Mutating a nanobody against an ABM domain-containing protein

A glycine sits partway along a helix near the C-terminal end of the target, an ABM domain-containing protein. With no side chain, a helical glycine leaves a shallow spot on the surface, and past this one the chain runs through a short loop into a strand.

Target sequence: MIAVSARVLLASPQDTERFCELAVGLIEPTRQEPGCTLYAMARDIADDCVVWISEEWDSNAHLDAHLRTDHIAQFLGELANVNIVSMEDKKYEVSSVGHVEMPPATNA

Starting nanobody: QVQLVESGGGLVQAGGSLRLSCAASGRTSSILRMGWFRQAPGKEREFVAVVNMYIPKTDYAHSVKGRFTISRDNAKNTVYLQMNSLKPEDTAVYYCAVEALPGRPGEFNYWGQGTQVTVSS

Predicted starting complex, target first:
């Protein structure tokens, strides 16, 4: 399984709105792609200029196919109109998936 | 980091043609647009042509429209400038430039070393 985390820093809240307007068109087509188990974008609750992208794919081959789709190409072509300060992404090759176990309550 | 290498410059008689090439290497997945600028002796660098690497969109300076054609080969990360009906006024150093993420709209943030085009009468 492949996980991807990306952080996009926009130059202003207005650029953030413009990014989101362009990006919303990616969501449903991407979620329907083979091997996509998670595809979500979220605004950072502490910074009006930050958007996070969270993705999970069955394999590198599925992620590679996603990156060649027409909806990604259209989106990237239109990003030339958005003032982006930085983009940082990380890809994780995941060996196992599980739930977070909360510690027991204390002082009962 | 994006590196750009231009080629195809030279000496040509007026009315002739040249084809410039620019090959990109490094972090080429971040490139949104590639284009050409030129600088004649004693003049400011000026825009010539640009192509979007993802959608079929090009733009040209008025002075070259109809004579120059920009094209791209994404498999090679290369753009070409076909220059036809060349005039002595087209004599300049031609620079390849890219607009890569992150950055401002319209800001070309990586540049090649330039290739000389000389058009004799």
């Amino acid at each position: 399984m492949i996980a991807v985390s990306a952080r996009v820093l926009l130059a202003s809240p207005q650029d953030t709105e413009r990014f989101c307007e362009l990006a919303v068109g990616l969501i449903e087509p991407t979620r329907q792609e083979p091997g996509c188990t998670l595809y979500a974008m979220a605004r950072d609750i502490a910074d009006d200029c930050v958007v996070w992208i969270s993705e999970e794919w069955d394999s590198n081959a599925h992620l590679d196919a996603h990156l060649r789709t027409d909806h990604i190409a259209q989106f990237l072509g239109e990003l030339a109109n958005v003032n982006i300060v930085s983009m940082e992404d990380k890809k994780y090759e995941v060996s196992s998936v599980g739930h977070v176990e909360m510690p027991p309550a204390t002082n009962a | 980091q994006v590196q750009l290498v231009e080629s195809g410059g030279g000496l040509v008689q007026a009315g002739g043609s040249l084809r410039l090439s620019c090959a990109a290497s490094g972090r080429t997945s971040s490139i949104l647009r590639m284009g050409w600028f030129r600088q004649a002796p004693g003049k400011e660098r000026e825009f010539v042509a640009v192509v979007n690497m993802y959608i079929p969109k090009t733009d040209y300076a008025h002075s070259v429209k109809g004579r120059f054609t920009i094209s791209r080969d994404n498999a090679k990360n290369t753009v070409y400038l076909q220059m036809n009906s060349l005039k002595p006024e087209d004599t300049a150093v031609y620079y390849c430039a890219v607009e890569a993420l992150p950055g401002r709209p319209g800001e070309f943030n990586y540049w090649g070393q330039g290739t000389q085009v000389t058009v004799s009468s």

All structures here, and every verdict on whether a mutation helped, hurt or left binding alone, came from computation rather than measurement. Numbering is sequential along each chain, not by an antibody scheme. Each mutation was made in the nanobody, on the best design so far.

The first mutant was L101S in CDR3. The starting design had no reliable pose on the target, so the leucine had no contacts to assign. The mutant ranked lower and was dropped. It could not be placed reliably either, which left the result unexplained.

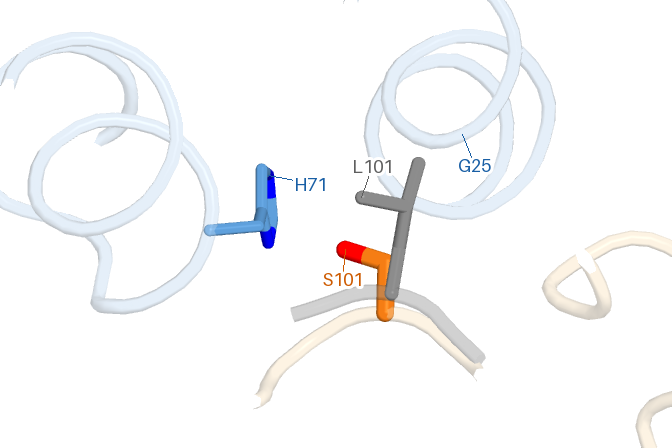
L101S near target G25 and H71, with the old binder laid onto the new pose, the old side chain gray, the new one orange and target residues blue. These views use one predicted model apiece and draw its polar contacts as dashes; the text follows the consensus of the predictions, so the two can differ.

R104P, also in CDR3, replaced an arginine whose partners were likewise unknown. It ranked below the starting design. Proline removed a positive charge and restricted the backbone, but with the pose still uncertain, neither effect could be blamed.

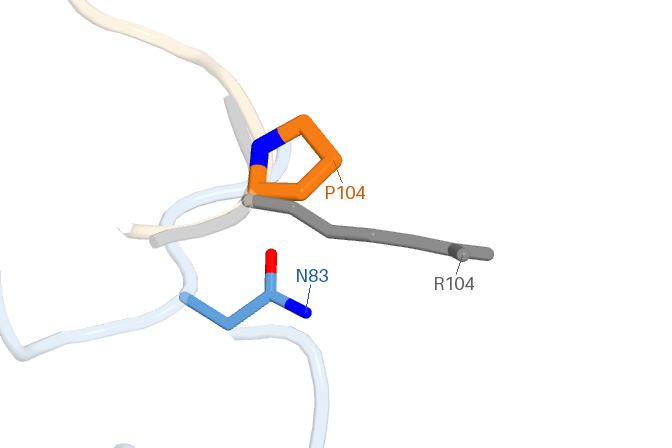
R104P shown with target N83.

E99Q swapped a CDR3 glutamate, again without assignable contacts, for its neutral amide. This mutant ranked far higher and became the best design so far. The nanobody now had a well-defined pose, in which Q99 lay against target A80 at the end of the helix and hydrogen bonded to its backbone. Glutamine can donate a hydrogen bond to a backbone carbonyl, which a charged glutamate cannot, and a helix's C-terminal end tends to disfavor negative charge. Both effects may have contributed.

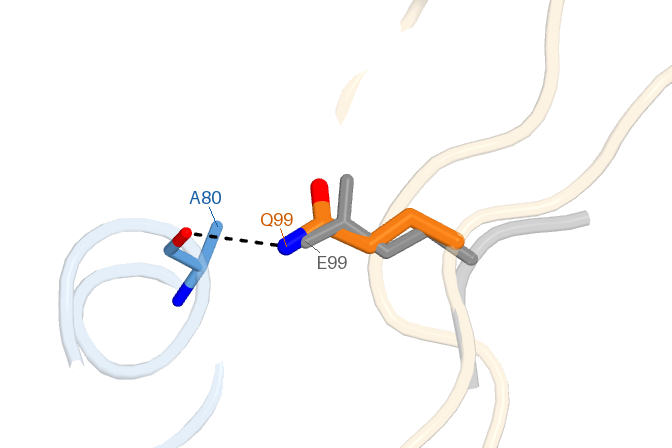
E99Q shown with target A80.

On that background, N52T changed a CDR2 asparagine that hydrogen bonded to the backbone of target G77, the helical glycine. The mutant ranked far lower, and its pose was no longer dependable. Threonine branches right next to its backbone, a shape that may have fitted poorly so close to the helix.

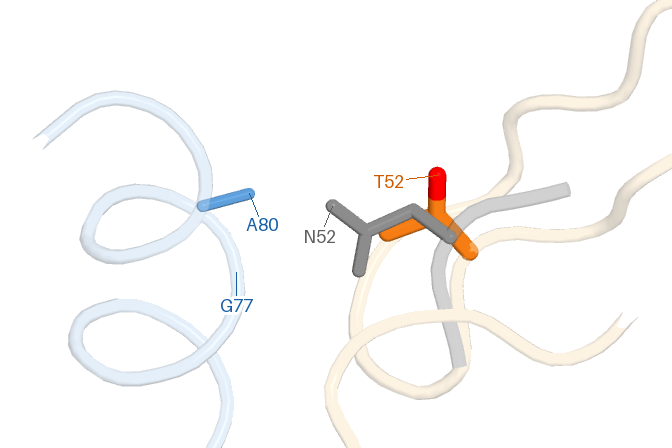
N52T beside target G77 and A80.

G103H added a bulky side chain at a CDR3 glycine whose backbone hydrogen bonded to that of target I84. It ranked far below the best design so far. The histidine kept that bond and added others to the backbone of target L79 and V82, but the nanobody's neighboring P102 lost its packing against target I84 and V85. Making room for the ring probably shifted the loop, costing more than the new bonds returned.

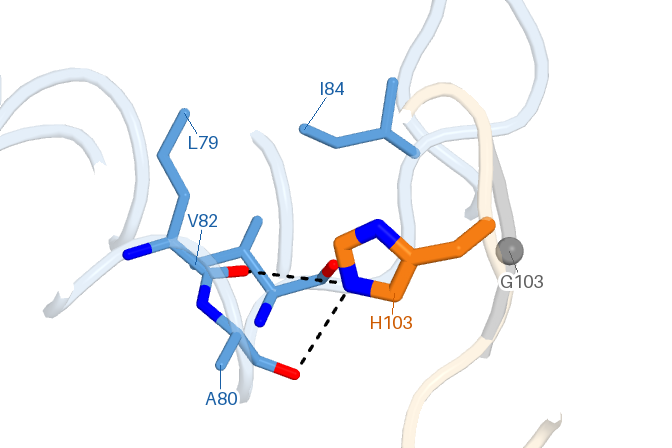
G103H among target L79, A80, V82 and I84.

Y54L replaced a CDR2 tyrosine that lay across A73, L76 and G77 of the target helix. The ranking came out far lower, and no trustworthy pose remained. Leucine is hydrophobic too, but it presumably could not cover this shallow surface as a flat ring did.

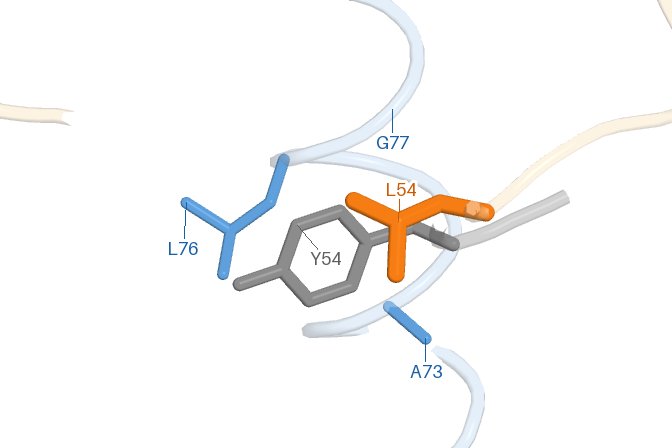
Y54L beside target A73, L76 and G77.

N52V put a nonpolar side chain in place of the asparagine bonded to the backbone of target G77. This mutant ranked far lower and could not be placed with confidence. Valine shares threonine's beta-branched shape, which suggested that the branch was a problem with or without a hydroxyl on it.

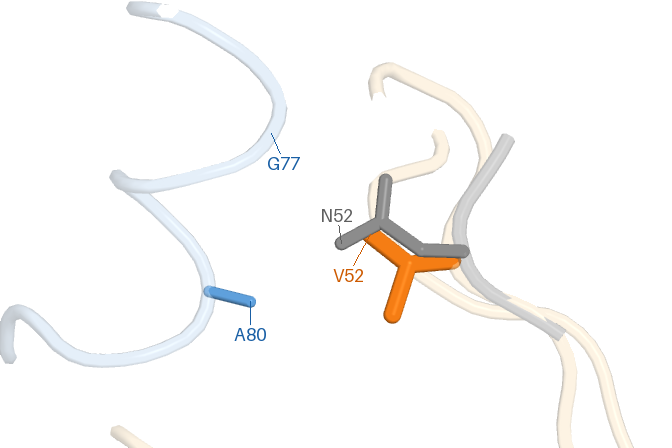
N52V laid onto the earlier design's pose, with target G77 and A80.

P102L altered the CDR3 proline that rested on target I84, V85 and S86, where the loop becomes a strand. It ranked lower. Leucine still reached I84 and S86 but not V85, while nanobody N52 gained packing against target G77. Proline's compact ring probably matched this stretch better and helped hold CDR3 in shape.

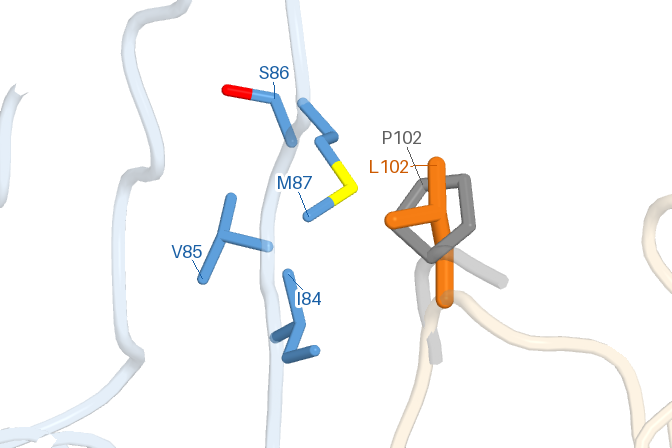
P102L along target I84, V85, S86 and M87.

G103S gave a small polar side chain to the glycine that paired backbone to backbone with target I84. The mutant ranked higher, so G103S was carried forward with E99Q. Serine made the same bond and nothing new, so the contacts did not explain the gain. One possibility is that it made the loop less floppy while staying small enough to avoid the disruption seen with histidine.

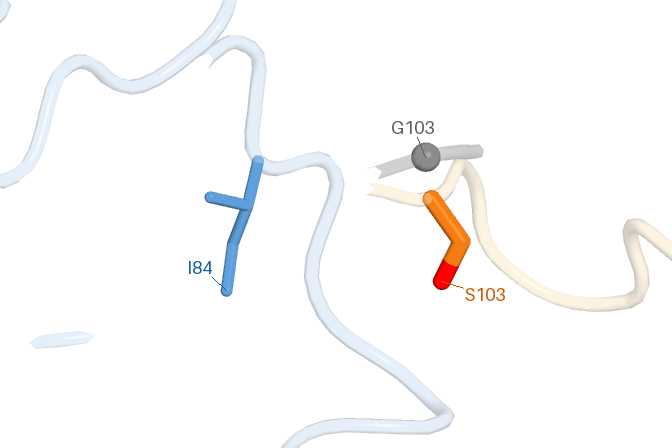
G103S shown with target I84.

P105A changed a CDR3 proline that sat against target N81, V82 and N83. It ranked higher, making E99Q/G103S/P105A the best design so far. Alanine still packed against N81 and V82, and its backbone hydrogen bonded to N83. Nanobody G106 also gained a backbone-to-backbone bond with target A80, while nanobody R104 stopped packing against N83. Removing a proline frees a backbone NH and relaxes the local geometry, which likely let this stretch pair more closely with the target.

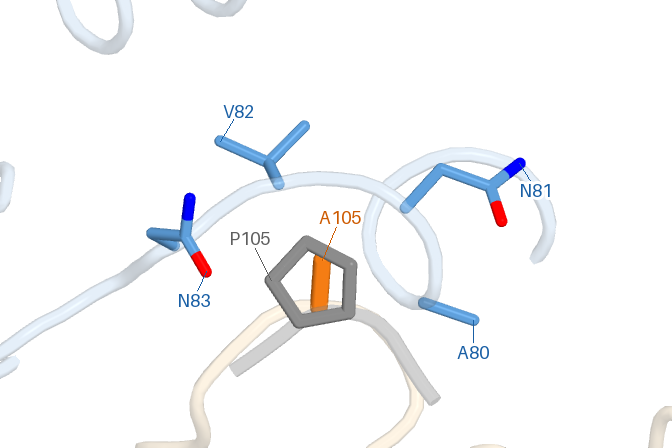
P105A beside target A80, N81, V82 and N83.

In the triple mutant, P102H replaced the proline lying on target I84, V85 and S86. The result ranked far lower. Of those partners histidine kept only S86, although nanobody N52 picked up packing on target G77. The larger, more polar ring apparently could not settle against the hydrophobic I84 and V85.

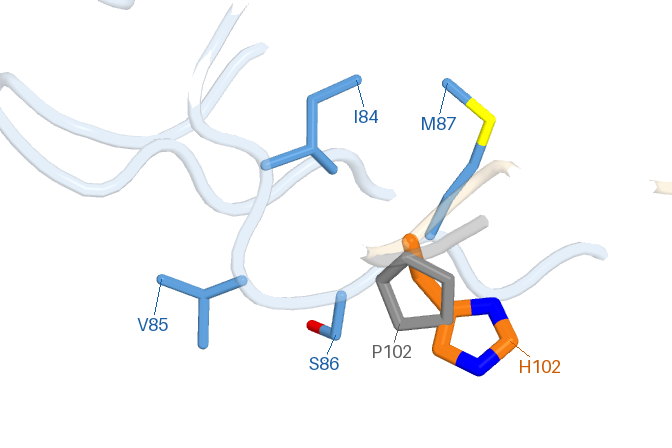
P102H along target I84, V85, S86 and M87.

P102A trimmed the same proline, with its contacts from target I84 to S86, down to a methyl group. This one ranked lower. Alanine only grazed those residues, and new packing between nanobody L101 and target L79 evidently did not compensate. With larger and smaller replacements both falling short, the position seemed to depend on proline's particular shape, its rigidity or both.

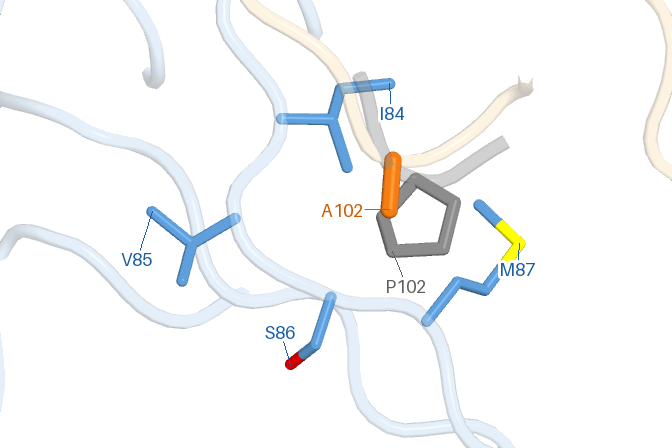
P102A along target I84, V85, S86 and M87.

Y54V shortened the CDR2 tyrosine, which in this design packed against target A73 and L76. It ranked far below the triple mutant. Valine touched both residues and nanobody L101 gained contact with target L79, but the rest of CDR2 suffered: N52 lost its bond to target G77, and I55 came away from target Q74 and G77. The ring therefore seemed to help seat the whole loop on the helix.

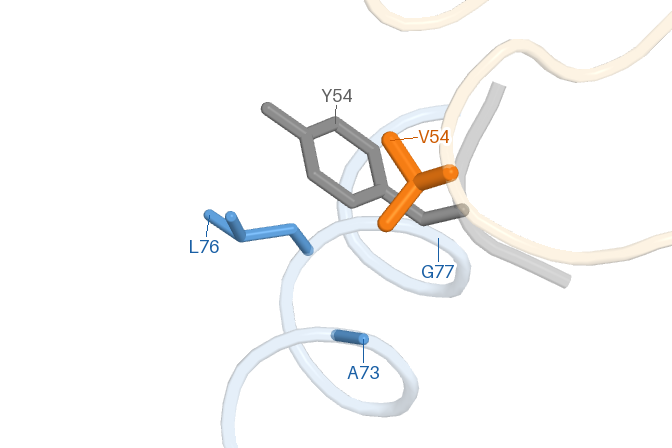
Y54V beside target A73, L76 and G77.

Q99H exchanged the glutamine that both packed against target A80 and bonded to its backbone. The mutant ranked lower. Histidine kept the packing but lost the hydrogen bond, probably because its stiff ring could not put a donor where the flexible amide had.

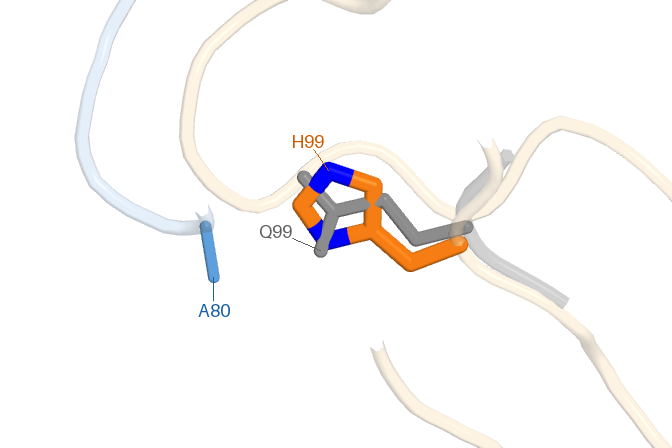
Q99H shown with target A80.

Y54F removed only the hydroxyl from the tyrosine resting on target A73 and L76. The ranking was essentially unchanged, and tyrosine stayed. Phenylalanine kept both contacts. Set beside leucine and valine, this pointed to the aromatic ring as the useful part.

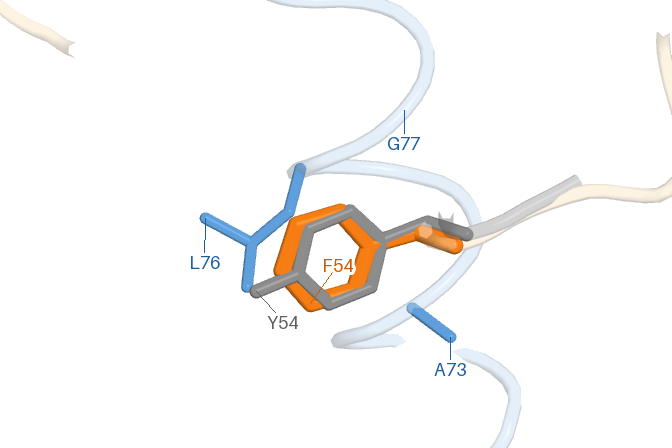
Y54F beside target A73, L76 and G77.

N52H replaced the asparagine that hydrogen bonded to the backbone of target G77. It ranked about level with the best design so far and was not adopted. Histidine merely brushed target G77 and A80, without the bond, while nanobody L101 gained packing on target L79. The bond thus appeared dispensable, or its loss was offset. Asparagine and histidine both carry a flat polar group on an unbranched beta carbon, which may be what separated them from threonine and valine.

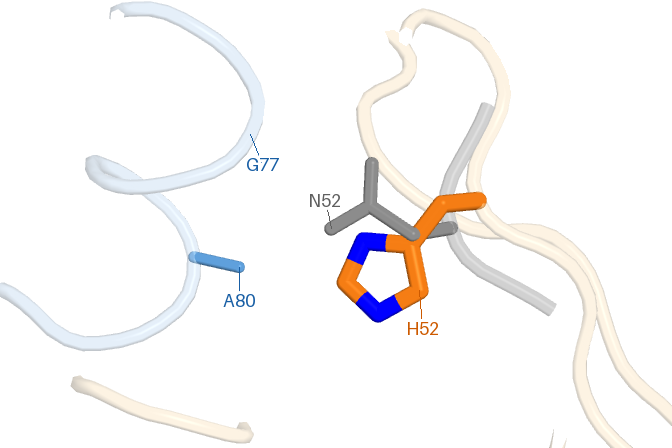
N52H beside target G77 and A80.

G106N added a side chain to the CDR3 glycine whose backbone bonded to that of target A80. It ranked neither clearly higher nor lower, so glycine was retained. The bond survived, and nanobody N52 gained packing against target G77. A contact made through the main chain plausibly left room for a different side chain here.

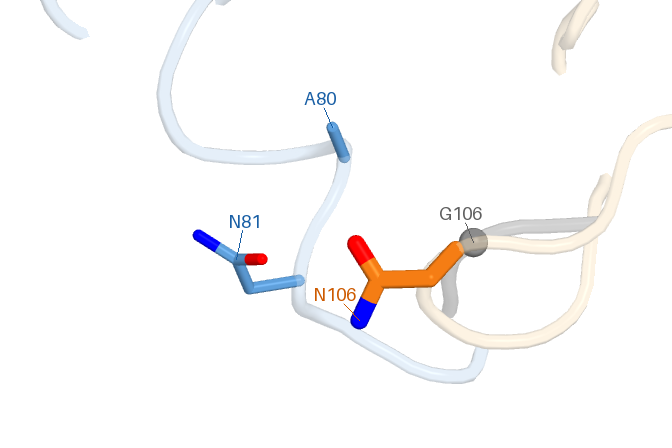
G106N beside target A80 and N81.

The best design overall was E99Q/G103S/P105A, which ranked far higher than the start and had a confidently predicted interface.

Final sequence: QVQLVESGGGLVQAGGSLRLSCAASGRTSSILRMGWFRQAPGKEREFVAVVNMYIPKTDYAHSVKGRFTISRDNAKNTVYLQMNSLKPEDTAVYYCAVQALPSRAGEFNYWGQGTQVTVSS

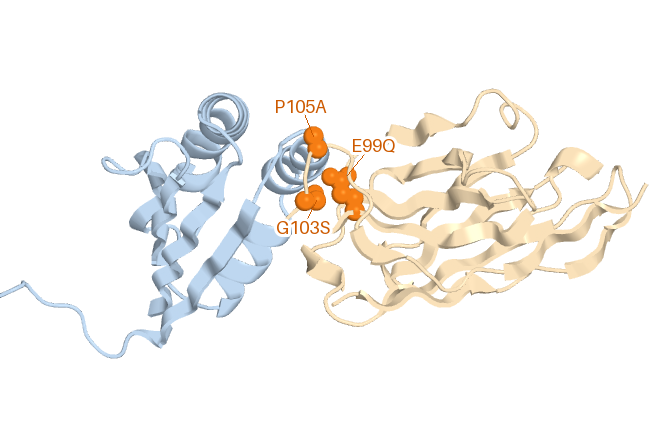
The final complex, with the target pale blue, the nanobody pale orange and the side chains changed by E99Q/G103S/P105A as orange spheres.

For this target, the predictions favored a binder that covered the helix with nonpolar surface and hydrogen bonded to the backbone at its end and beyond. In CDR1, L32 packed against target L76, L79 and A80, and R33 against A80. Nanobody I55 met target Q74 and G77, and nanobody L101 met target M87, though none of these binder positions was varied in the settled pose. Binder position 54 did best with an aromatic ring, and 52 with asparagine or histidine. In CDR3, the preferences were glutamine at 99 to bond with target A80, proline at 102 against target I84 to S86, a small serine at 103 opposite target I84, and alanine over proline at 105. Position 106 accepted glycine or asparagine.

The predictions argued against glutamate or histidine at binder position 99, beta branching at 52, aliphatic replacements at 54, a bulky ring at 103, and each substitute tried for the proline at 102.